Mutating a minibinder against PurS

The target is phosphoribosylformylglycinamidine synthase subunit PurS from Verrucomicrobiota.

Target sequence: MIRAKLLILPKTGVFDPQGETLRRALIQQGLVETQSVRVGKEIVIELQDADEERLKKKVEEVAKNFLANPVIEQYEIQWERKEQ

Starting binder sequence: NNGLGVVPINDGISVEYDSSKYDEFERKFLQVMILYVLVIAEAVKEGNVAKTERHLNAAQDLYELHKGEFSKKFRKLLIKIFKLLEKELKKMQ

Predicted complex (target, then binder):
């Protein structure tokens, strides 16, 4: 089994309202040093074993063209291979 | 010029707004929503139903998370935008 972990975060410089709300809340909870917070999502895609090069290319296409909002988000993909 | 703007939804369909009526958080939130609308509107033009629905749902989820922080008039603006986008999505299906 092959797993792709897609981490989607707001792009640097794009206002993140969830992050701003959390920043204020963390300061209220006593973490007064909080400068910024960014909030994202992790999408975990579990794939049947196949040609890894093809899978990587296809998942990159889907991440760029469908899963992430290309105007306001950035993403990273981590690949994992489960033994057996 | 004085906070006046337009959110284009589709050909001949847009929402006018006056951002001077909103506080700083609402204005920043609106800018993010406009960026969501850009991606959604492009997906509508492409005829891509799944992409339209995904990003419309994401924008609505973000609104729901923060709606308690908004004035009534700002909520009305965003709801109007979402209703027009939902209408476009229904036309595609």
């Amino acid at each position: 089994m092959i797993r792709a972990k897609l981490l989607i975060l707001p792009k640097t410089g794009v206002f993140d309202p969830q992050g701003e709300t959390l920043r204020r809340a963390l300061i209220q909870q006593g973490l007064v040093e909080t400068q910024s917070v960014r909030v994202g999502k992790e999408i975990v895609i579990e794939l049947q074993d196949a040609d890894e090069e093809r899978l990587k290319k296809k998942v990159e296409e889907v991440a760029k063209n469908f899963l992430a909002n290309p105007v306001i988000e950035q993403y990273e993909i981590q690949w994992e291979r489960k033994e057996q | 010029n004085n906070g006046l703007g337009v959110v284009p939804i589709n050909d001949g369909i847009s929402v006018e707004y006056d951002s001077s009526k909103y506080d700083e958080f609402e204005r920043k939130f609106l800018q993010v929503m406009i960026l969501y609308v850009l991606v959604i509107a492009e997906a509508v033009k492409e005829g891509n139903v799944a992409k339209t629905e995904r990003h419309l749902n994401a924008a609505q989820d973000l609104y729901e998370l923060h709606k308690g922080e908004f004035s009534k008039k700002f909520r009305k603006l965003l709801i109007k935008i979402f209703k027009l986008l939902e209408k476009e999505l229904k036309k595609m299906q």

Every structure and binding outcome here is a computer prediction, not a measurement.

The first mutation, p.Glu69Thr, likely makes the binder neither tighter nor looser than the starting design in predicted binding. On binder helix 2, Glu69 hydrogen bonds to target Thr21 and forms a salt bridge with target Arg24, while the shorter threonine holds no lasting contact. These polar links apparently add little, perhaps because water competes for them. The starting sequence remains the working design.

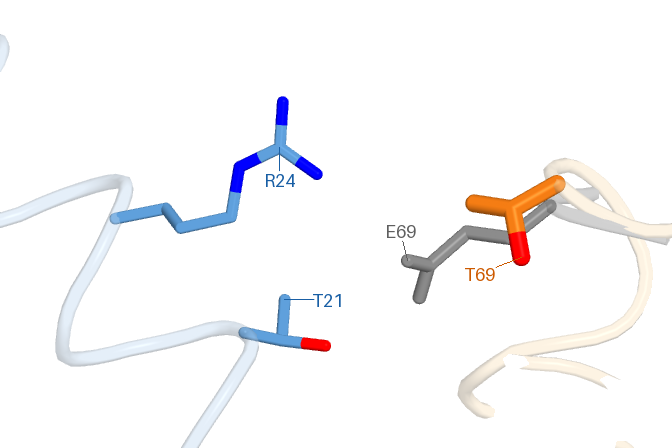
The p.Glu69Thr site, with the old side chain in gray, the new one in orange, and target Thr21 and Arg24 in blue. In every panel, a dashed line is a polar contact in that particular model; the text goes by what most predictions agree on, which may be fewer bonds.

The p.Arg54Tyr variant's predicted affinity rises above that of the working design. Arg54, on binder helix 2, lies against target Phe66 and Leu67 and hydrogen bonds to the Leu67 backbone. Tyrosine keeps all of this and adds a hydrogen bond to target Lys41. A neutral ring plausibly suits a hydrophobic patch beside a lysine better than another positive charge does. Although binder Val39 loses touch with target Val71, and binder Leu62 with target Pro17, the mutation is carried forward.

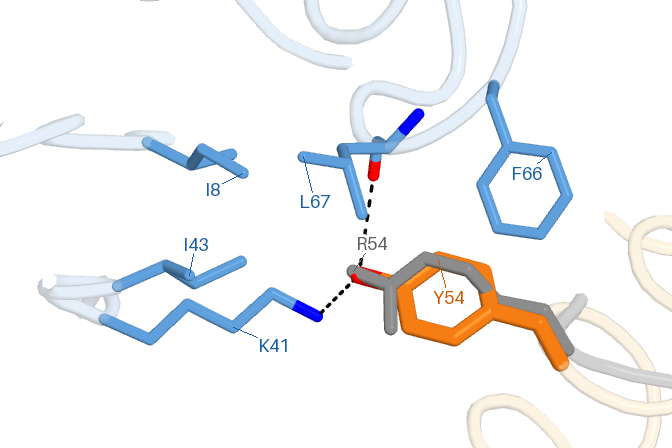
The p.Arg54Tyr site with target Ile8, Lys41, Ile43, Phe66 and Leu67.

Modelled binding strength for p.Val32Asn + p.Lys51Arg + p.His55Gln seems lower than for the working design. On binder helix 1, Asn32 trades valine's packing against target Phe15 for a hydrogen bond to its backbone. On helix 2, Arg51 keeps lysine's contacts and adds packing against target Asn65, while Gln55, like histidine, bonds to the target Phe66 backbone and touches target Asn69. These contacts do not explain the decline, and the set is dropped.

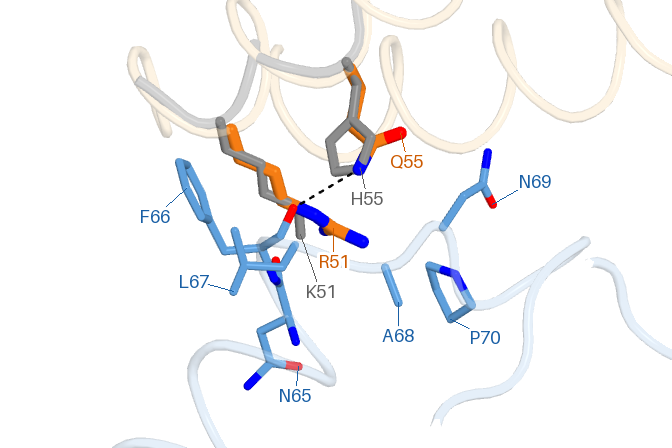
The p.His55Gln and p.Lys51Arg sites along target Asn65 to Pro70.

On its own, p.Lys51Arg is predicted to leave the binder neither tighter nor looser than the working design. Both long, positive side chains hydrogen bond to the target Asn65 backbone and rest against target Phe66. This suggests that arginine alone does not account for the previous loss. The working design is unchanged.

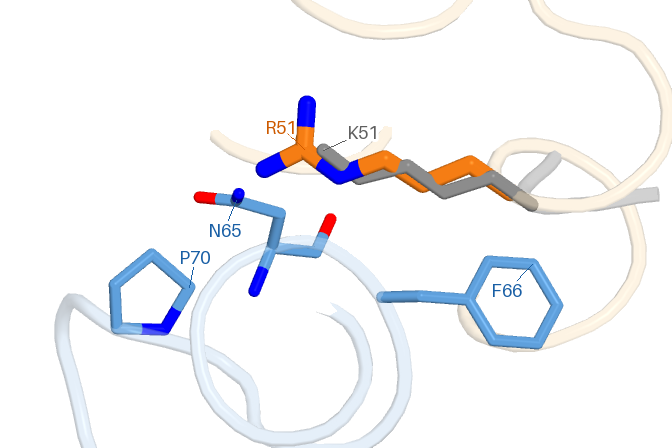
The p.Lys51Arg site with target Asn65, Phe66 and Pro70.

With p.Val32Asn + p.Lys51Arg + p.His66Leu, computed affinity climbs above that of the working design. Binder Asn32 and Arg51 again bond to the target backbone at Phe15 and Asn65. Leu66, on binder helix 2, takes over histidine's contacts with target Pro17 and Gln18, and binder Phe25 gains a contact with target Glu20. The earlier triple shares two of these mutations, so the difference lies in keeping His55, adding Leu66, or both. Leucine may be a better partner for the nonpolar proline ring, but its effect is not isolated. All three mutations enter the working design.

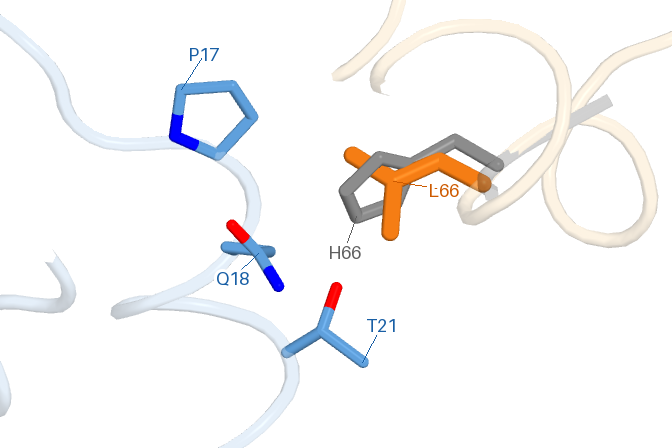
The p.His66Leu site with target Pro17, Gln18 and Thr21.

Predicted binding for p.Asn32Asp + p.Val39Leu + p.Glu69Ser is far weaker than for the working design. Beforehand, binder Asn32 bonds to the target Phe15 backbone, Val39 on helix 1 meets target Asn69 and Val71, and binder Glu69 pairs with target Arg24. The variant cannot be placed reliably on the target, so its contacts are unknown. Aspartate cannot donate a side-chain hydrogen bond as asparagine can, which is one possible cause among three changes. None is kept.

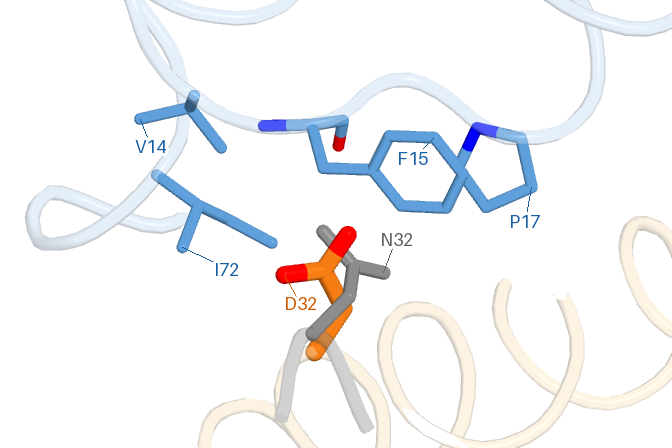
The p.Asn32Asp site with target Val14, Phe15, Pro17 and Ile72.

The p.Tyr54Phe mutation is expected to make a looser binder than the working design. The ring still sits against target Phe66 and Leu67, but the hydrogen bonds to target Lys41 and the Leu67 backbone disappear. Since only a hydroxyl is removed, this is good evidence that the position benefits from polar bonding as well as packing. Tyrosine stays.

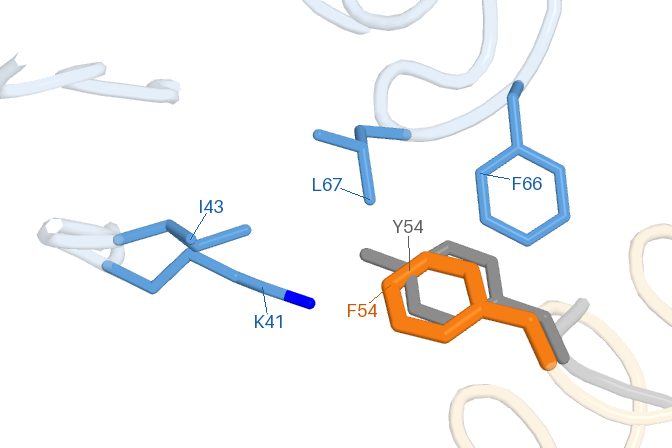
The p.Tyr54Phe site with target Lys41, Ile43, Phe66 and Leu67.

The computed affinity of p.His55Leu + p.Leu65Thr + p.Leu66Phe sinks far below that of the working design. All three sit on binder helix 2, where His55 bonds to the target Phe66 backbone, Leu65 touches target Gln18, and Leu66 covers target Pro17 and Gln18. No dependable bound arrangement emerges afterwards. Losing histidine's hydrogen bond, shortening position 65 or crowding position 66 could each contribute. The variant is discarded.

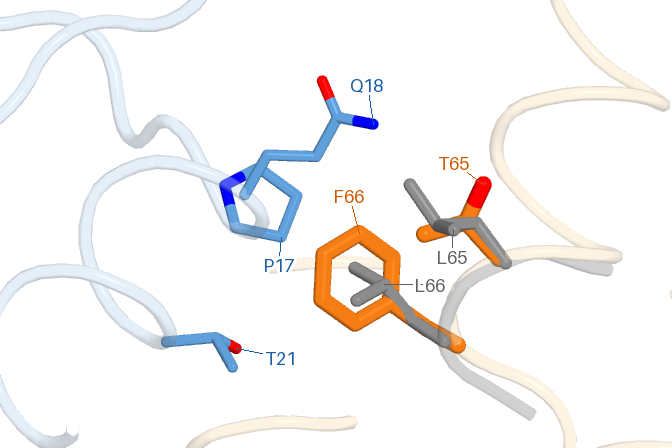
The p.Leu66Phe and p.Leu65Thr sites with target Pro17, Gln18 and Thr21.

For p.Lys28Ala + p.Asn32His + p.Ala50Leu, modelled binding seems weaker than for the working design. Position 28 on binder helix 1 still touches target Phe15, and position 50 on helix 2 still touches target Phe66. Binder His32 preserves the bond to the target Phe15 backbone and adds packing against Pro17 and Ile72. The contacts offer no clear cause, a reminder that touching more of the target need not help. The set is left behind.

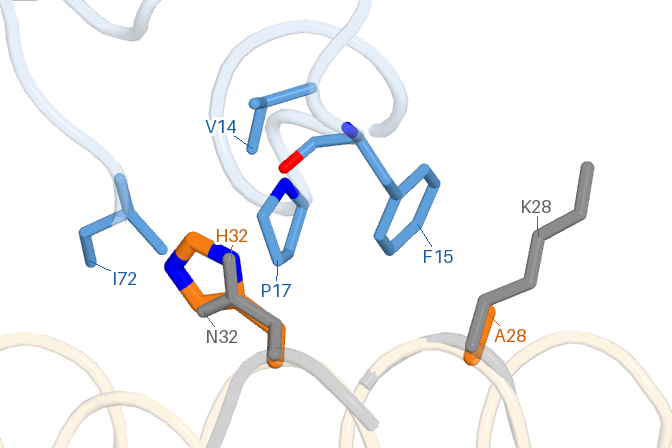
The p.Asn32His and p.Lys28Ala sites with target Val14, Phe15, Pro17 and Ile72.

Relative to the working design, p.Leu66Arg is predicted to give a much looser binder. Leucine nestles against target Pro17 and Gln18, whereas with arginine the binder's placement becomes uncertain. A long, charged side chain is probably hard to accommodate against the proline, where it would have to shed water. Leucine is retained.

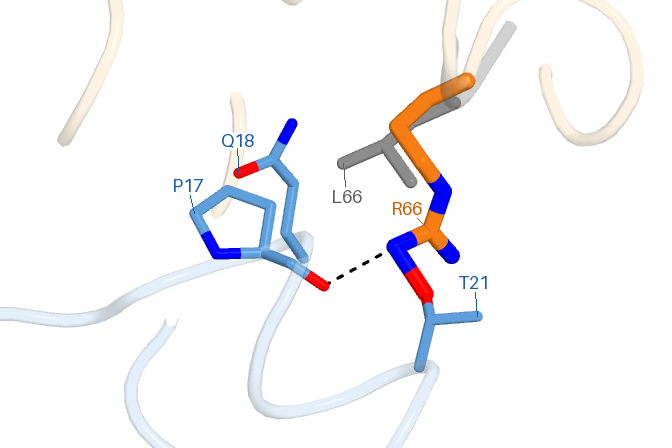
The p.Leu66Arg site with target Pro17, Gln18 and Thr21.

The p.Phe25Tyr variant's predicted affinity falls below that of the working design. Phe25, on binder helix 1, spans target Phe15, Pro17 and Glu20, but tyrosine keeps only the Phe15 contact. The added hydroxyl finds no hydrogen-bond partner on the target, unlike the one at binder position 54, and may push the ring out of place. Phenylalanine stays.

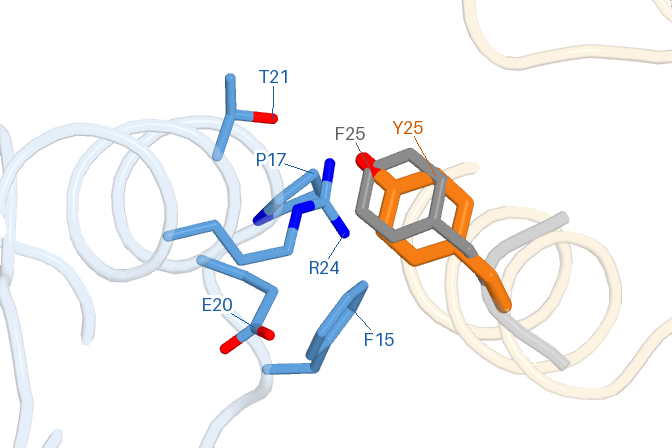
The p.Phe25Tyr site with target Phe15, Pro17, Glu20, Thr21 and Arg24.

Computed binding strength for p.Phe25Ser + p.Val39Phe + p.Leu66Met seems lower than for the working design. Serine gives up all of binder Phe25's packing. Position 39 keeps target Asn69 but swaps Val71 for Pro70, and position 66 keeps target Pro17 but swaps Gln18 for Thr21. Binder Arg51 and Tyr54 also lose their bonds to the target backbone, so the disturbance reaches beyond the mutated sites. No single mutation can be blamed, and none is adopted.

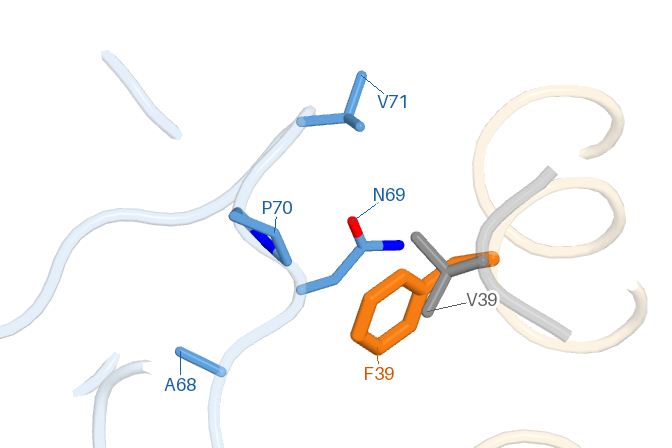
The p.Val39Phe site with target Ala68, Asn69, Pro70 and Val71.

The p.Phe25Leu mutation is expected to loosen binding relative to the working design. Leucine is still hydrophobic, yet like tyrosine it touches target Phe15 while losing Pro17 and Glu20. The two single mutations suggest that this spot favors the particular reach and flat shape of an unsubstituted phenyl ring. The working design keeps Phe25.

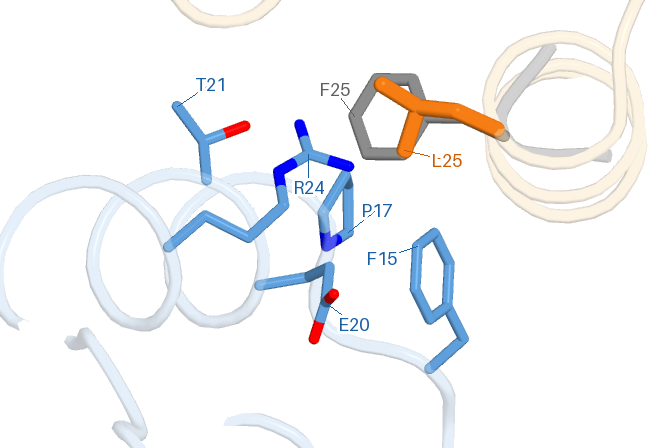
The p.Phe25Leu site with target Phe15, Pro17, Glu20, Thr21 and Arg24.

With p.Lys28Trp, modelled affinity drops far below that of the working design. Both side chains lean on target Phe15, lysine presumably through its flexible hydrocarbon stem, so the contacts leave this large loss unexplained. The rigid indole may fit poorly, or the lost charge may matter. Lysine is kept.

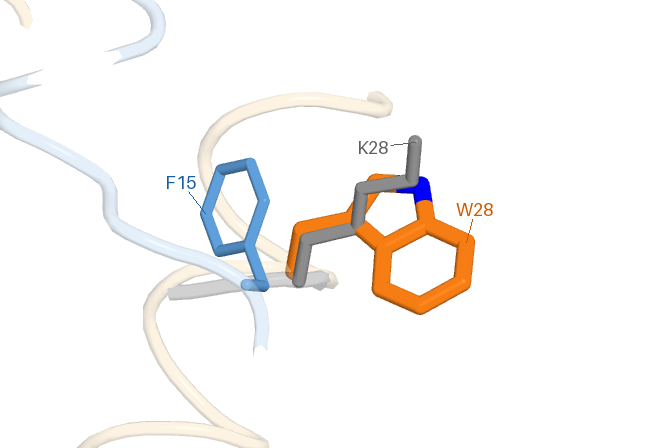
The p.Lys28Trp site with target Phe15.

Predicted binding strength for p.Leu35Gly is far higher than for the working design. Leu35, on binder helix 1, presses against target Val71 and Ile72. Glycine gives up that packing, and its backbone hydrogen bonds to target Asn69. Binder Leu38 now reaches target Val71, and binder Arg51 gains packing against target Asn65. Glycine usually costs a helix some stability, but here removing the side chain may let the target loop settle closer. The mutation joins the working design.

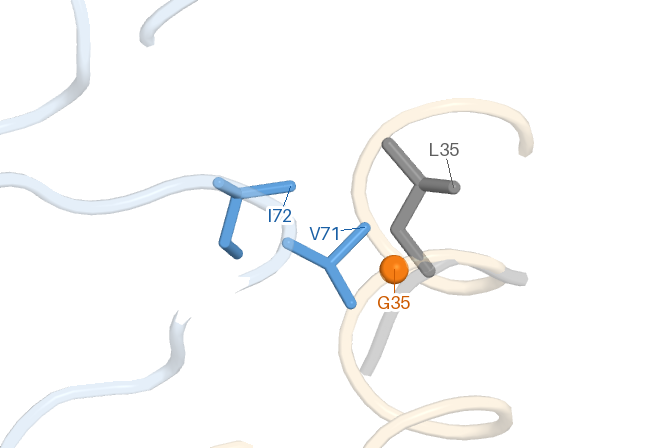
The p.Leu35Gly site with target Val71 and Ile72.

Together, p.Lys28Met + p.Arg51Ala + p.His55Asp are predicted to make a much looser binder than the working design. Before the change, binder Lys28 touches target Phe15, while binder Arg51 and His55 bond to the target backbone at Asn65 and Phe66. Afterwards there is no trustworthy complex to inspect. Neither alanine nor aspartate has a side chain that can donate to a backbone carbonyl, which may contribute, though the three effects cannot be separated. The set is rejected.

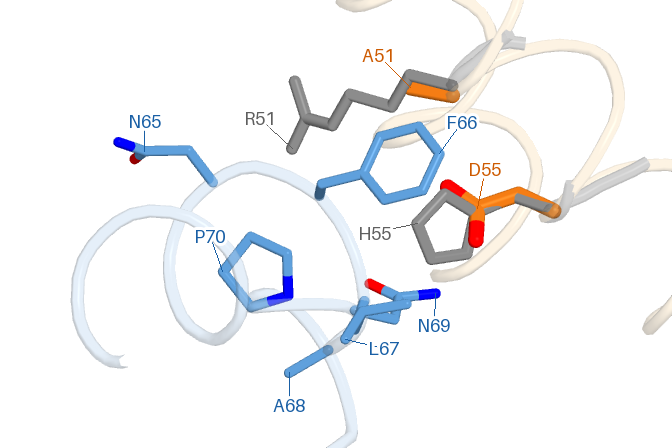
The p.His55Asp and p.Arg51Ala sites, overlaid on the earlier design's pose, with target Asn65 to Pro70.

The computed affinity of p.Phe25Leu + p.Phe29Glu + p.Leu62Pro sinks far below that of the working design. Binder Leu25 again keeps only target Phe15. On binder helix 1, Phe29 lies against target Pro17, whereas glutamate only grazes Phe15 and Pro17. On helix 2, position 62 moves from brushing target Gln18 to packing against Pro17, and binder Asn32 loses its bond to the target backbone. Lost aromatic packing, a charge beside a nonpolar patch and a proline within a helix are all plausible causes. None of the three mutations is kept.

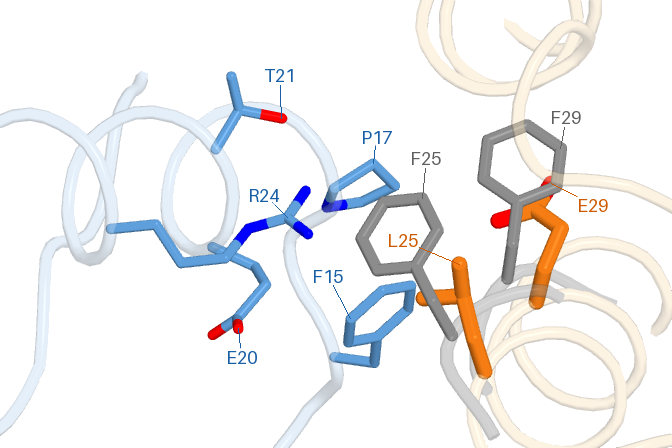
The p.Phe25Leu and p.Phe29Glu sites with target Phe15, Pro17, Glu20, Thr21 and Arg24.

Modelled binding strength for the p.Leu38Ile variant seems level with that of the working design. Either isomer on binder helix 1 contacts target Val71, so this hydrophobic contact appears indifferent to where the side chain branches. Leucine remains.

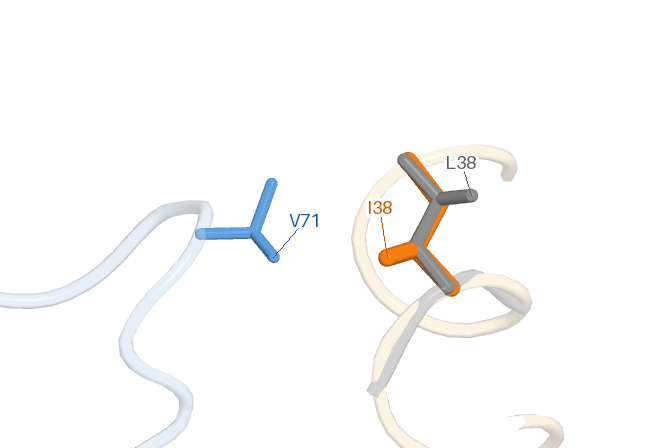
The p.Leu38Ile site with target Val71.

The p.Ala50Val mutation is predicted to make the binder neither tighter nor looser than the working design. Both small side chains touch target Phe66, and binder Tyr54 picks up a contact with that residue, to no evident benefit. Alanine stays.

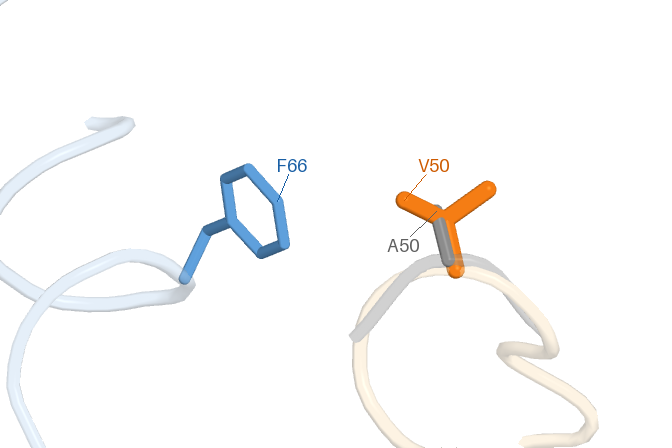
The p.Ala50Val site with target Phe66.

The best design carries p.Val32Asn + p.Leu35Gly + p.Lys51Arg + p.Arg54Tyr + p.His66Leu. It has a confidently modelled interface and is predicted to bind far better than the start.

Final sequence: NNGLGVVPINDGISVEYDSSKYDEFERKFLQNMIGYVLVIAEAVKEGNVARTEYHLNAAQDLYELLKGEFSKKFRKLLIKIFKLLEKELKKMQ

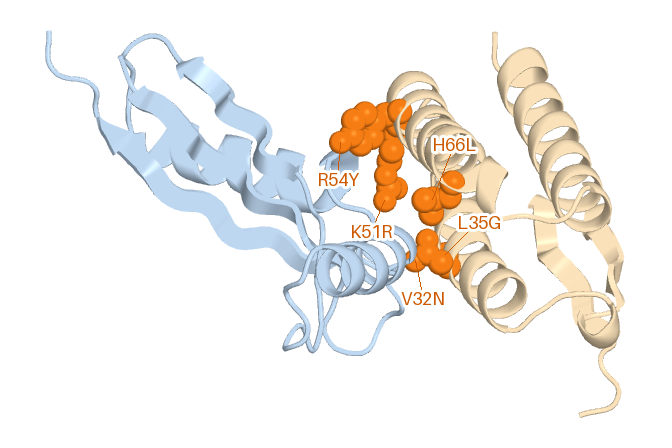
The final complex, with the target in pale blue, the binder in pale orange and the changed side chains as orange spheres.

The predictions favor a binder that covers two hydrophobic patches and approaches the target's Asn69 to Ile72 loop closely. Around target Phe15 and Pro17, that means phenylalanine at binder position 25 and lysine at 28, supported by Phe29, Leu66 and the backbone-bonding Asn32. Around target Phe66 and Leu67, it means tyrosine at binder position 54, whose hydroxyl reaches target Lys41, with lysine or arginine at 51 and histidine at 55 bonding to the target backbone. Facing the loop, glycine at binder position 35 gives the largest predicted gain.

Binder positions 38, 50 and 69 tolerate the single changes tried. The predictions argue against leucine at 35, tryptophan at 28, arginine at 66, tyrosine or leucine at 25, and removing the hydroxyl at 54. Every variant that replaces His55 or introduces an acidic residue also fares worse, though always alongside other mutations.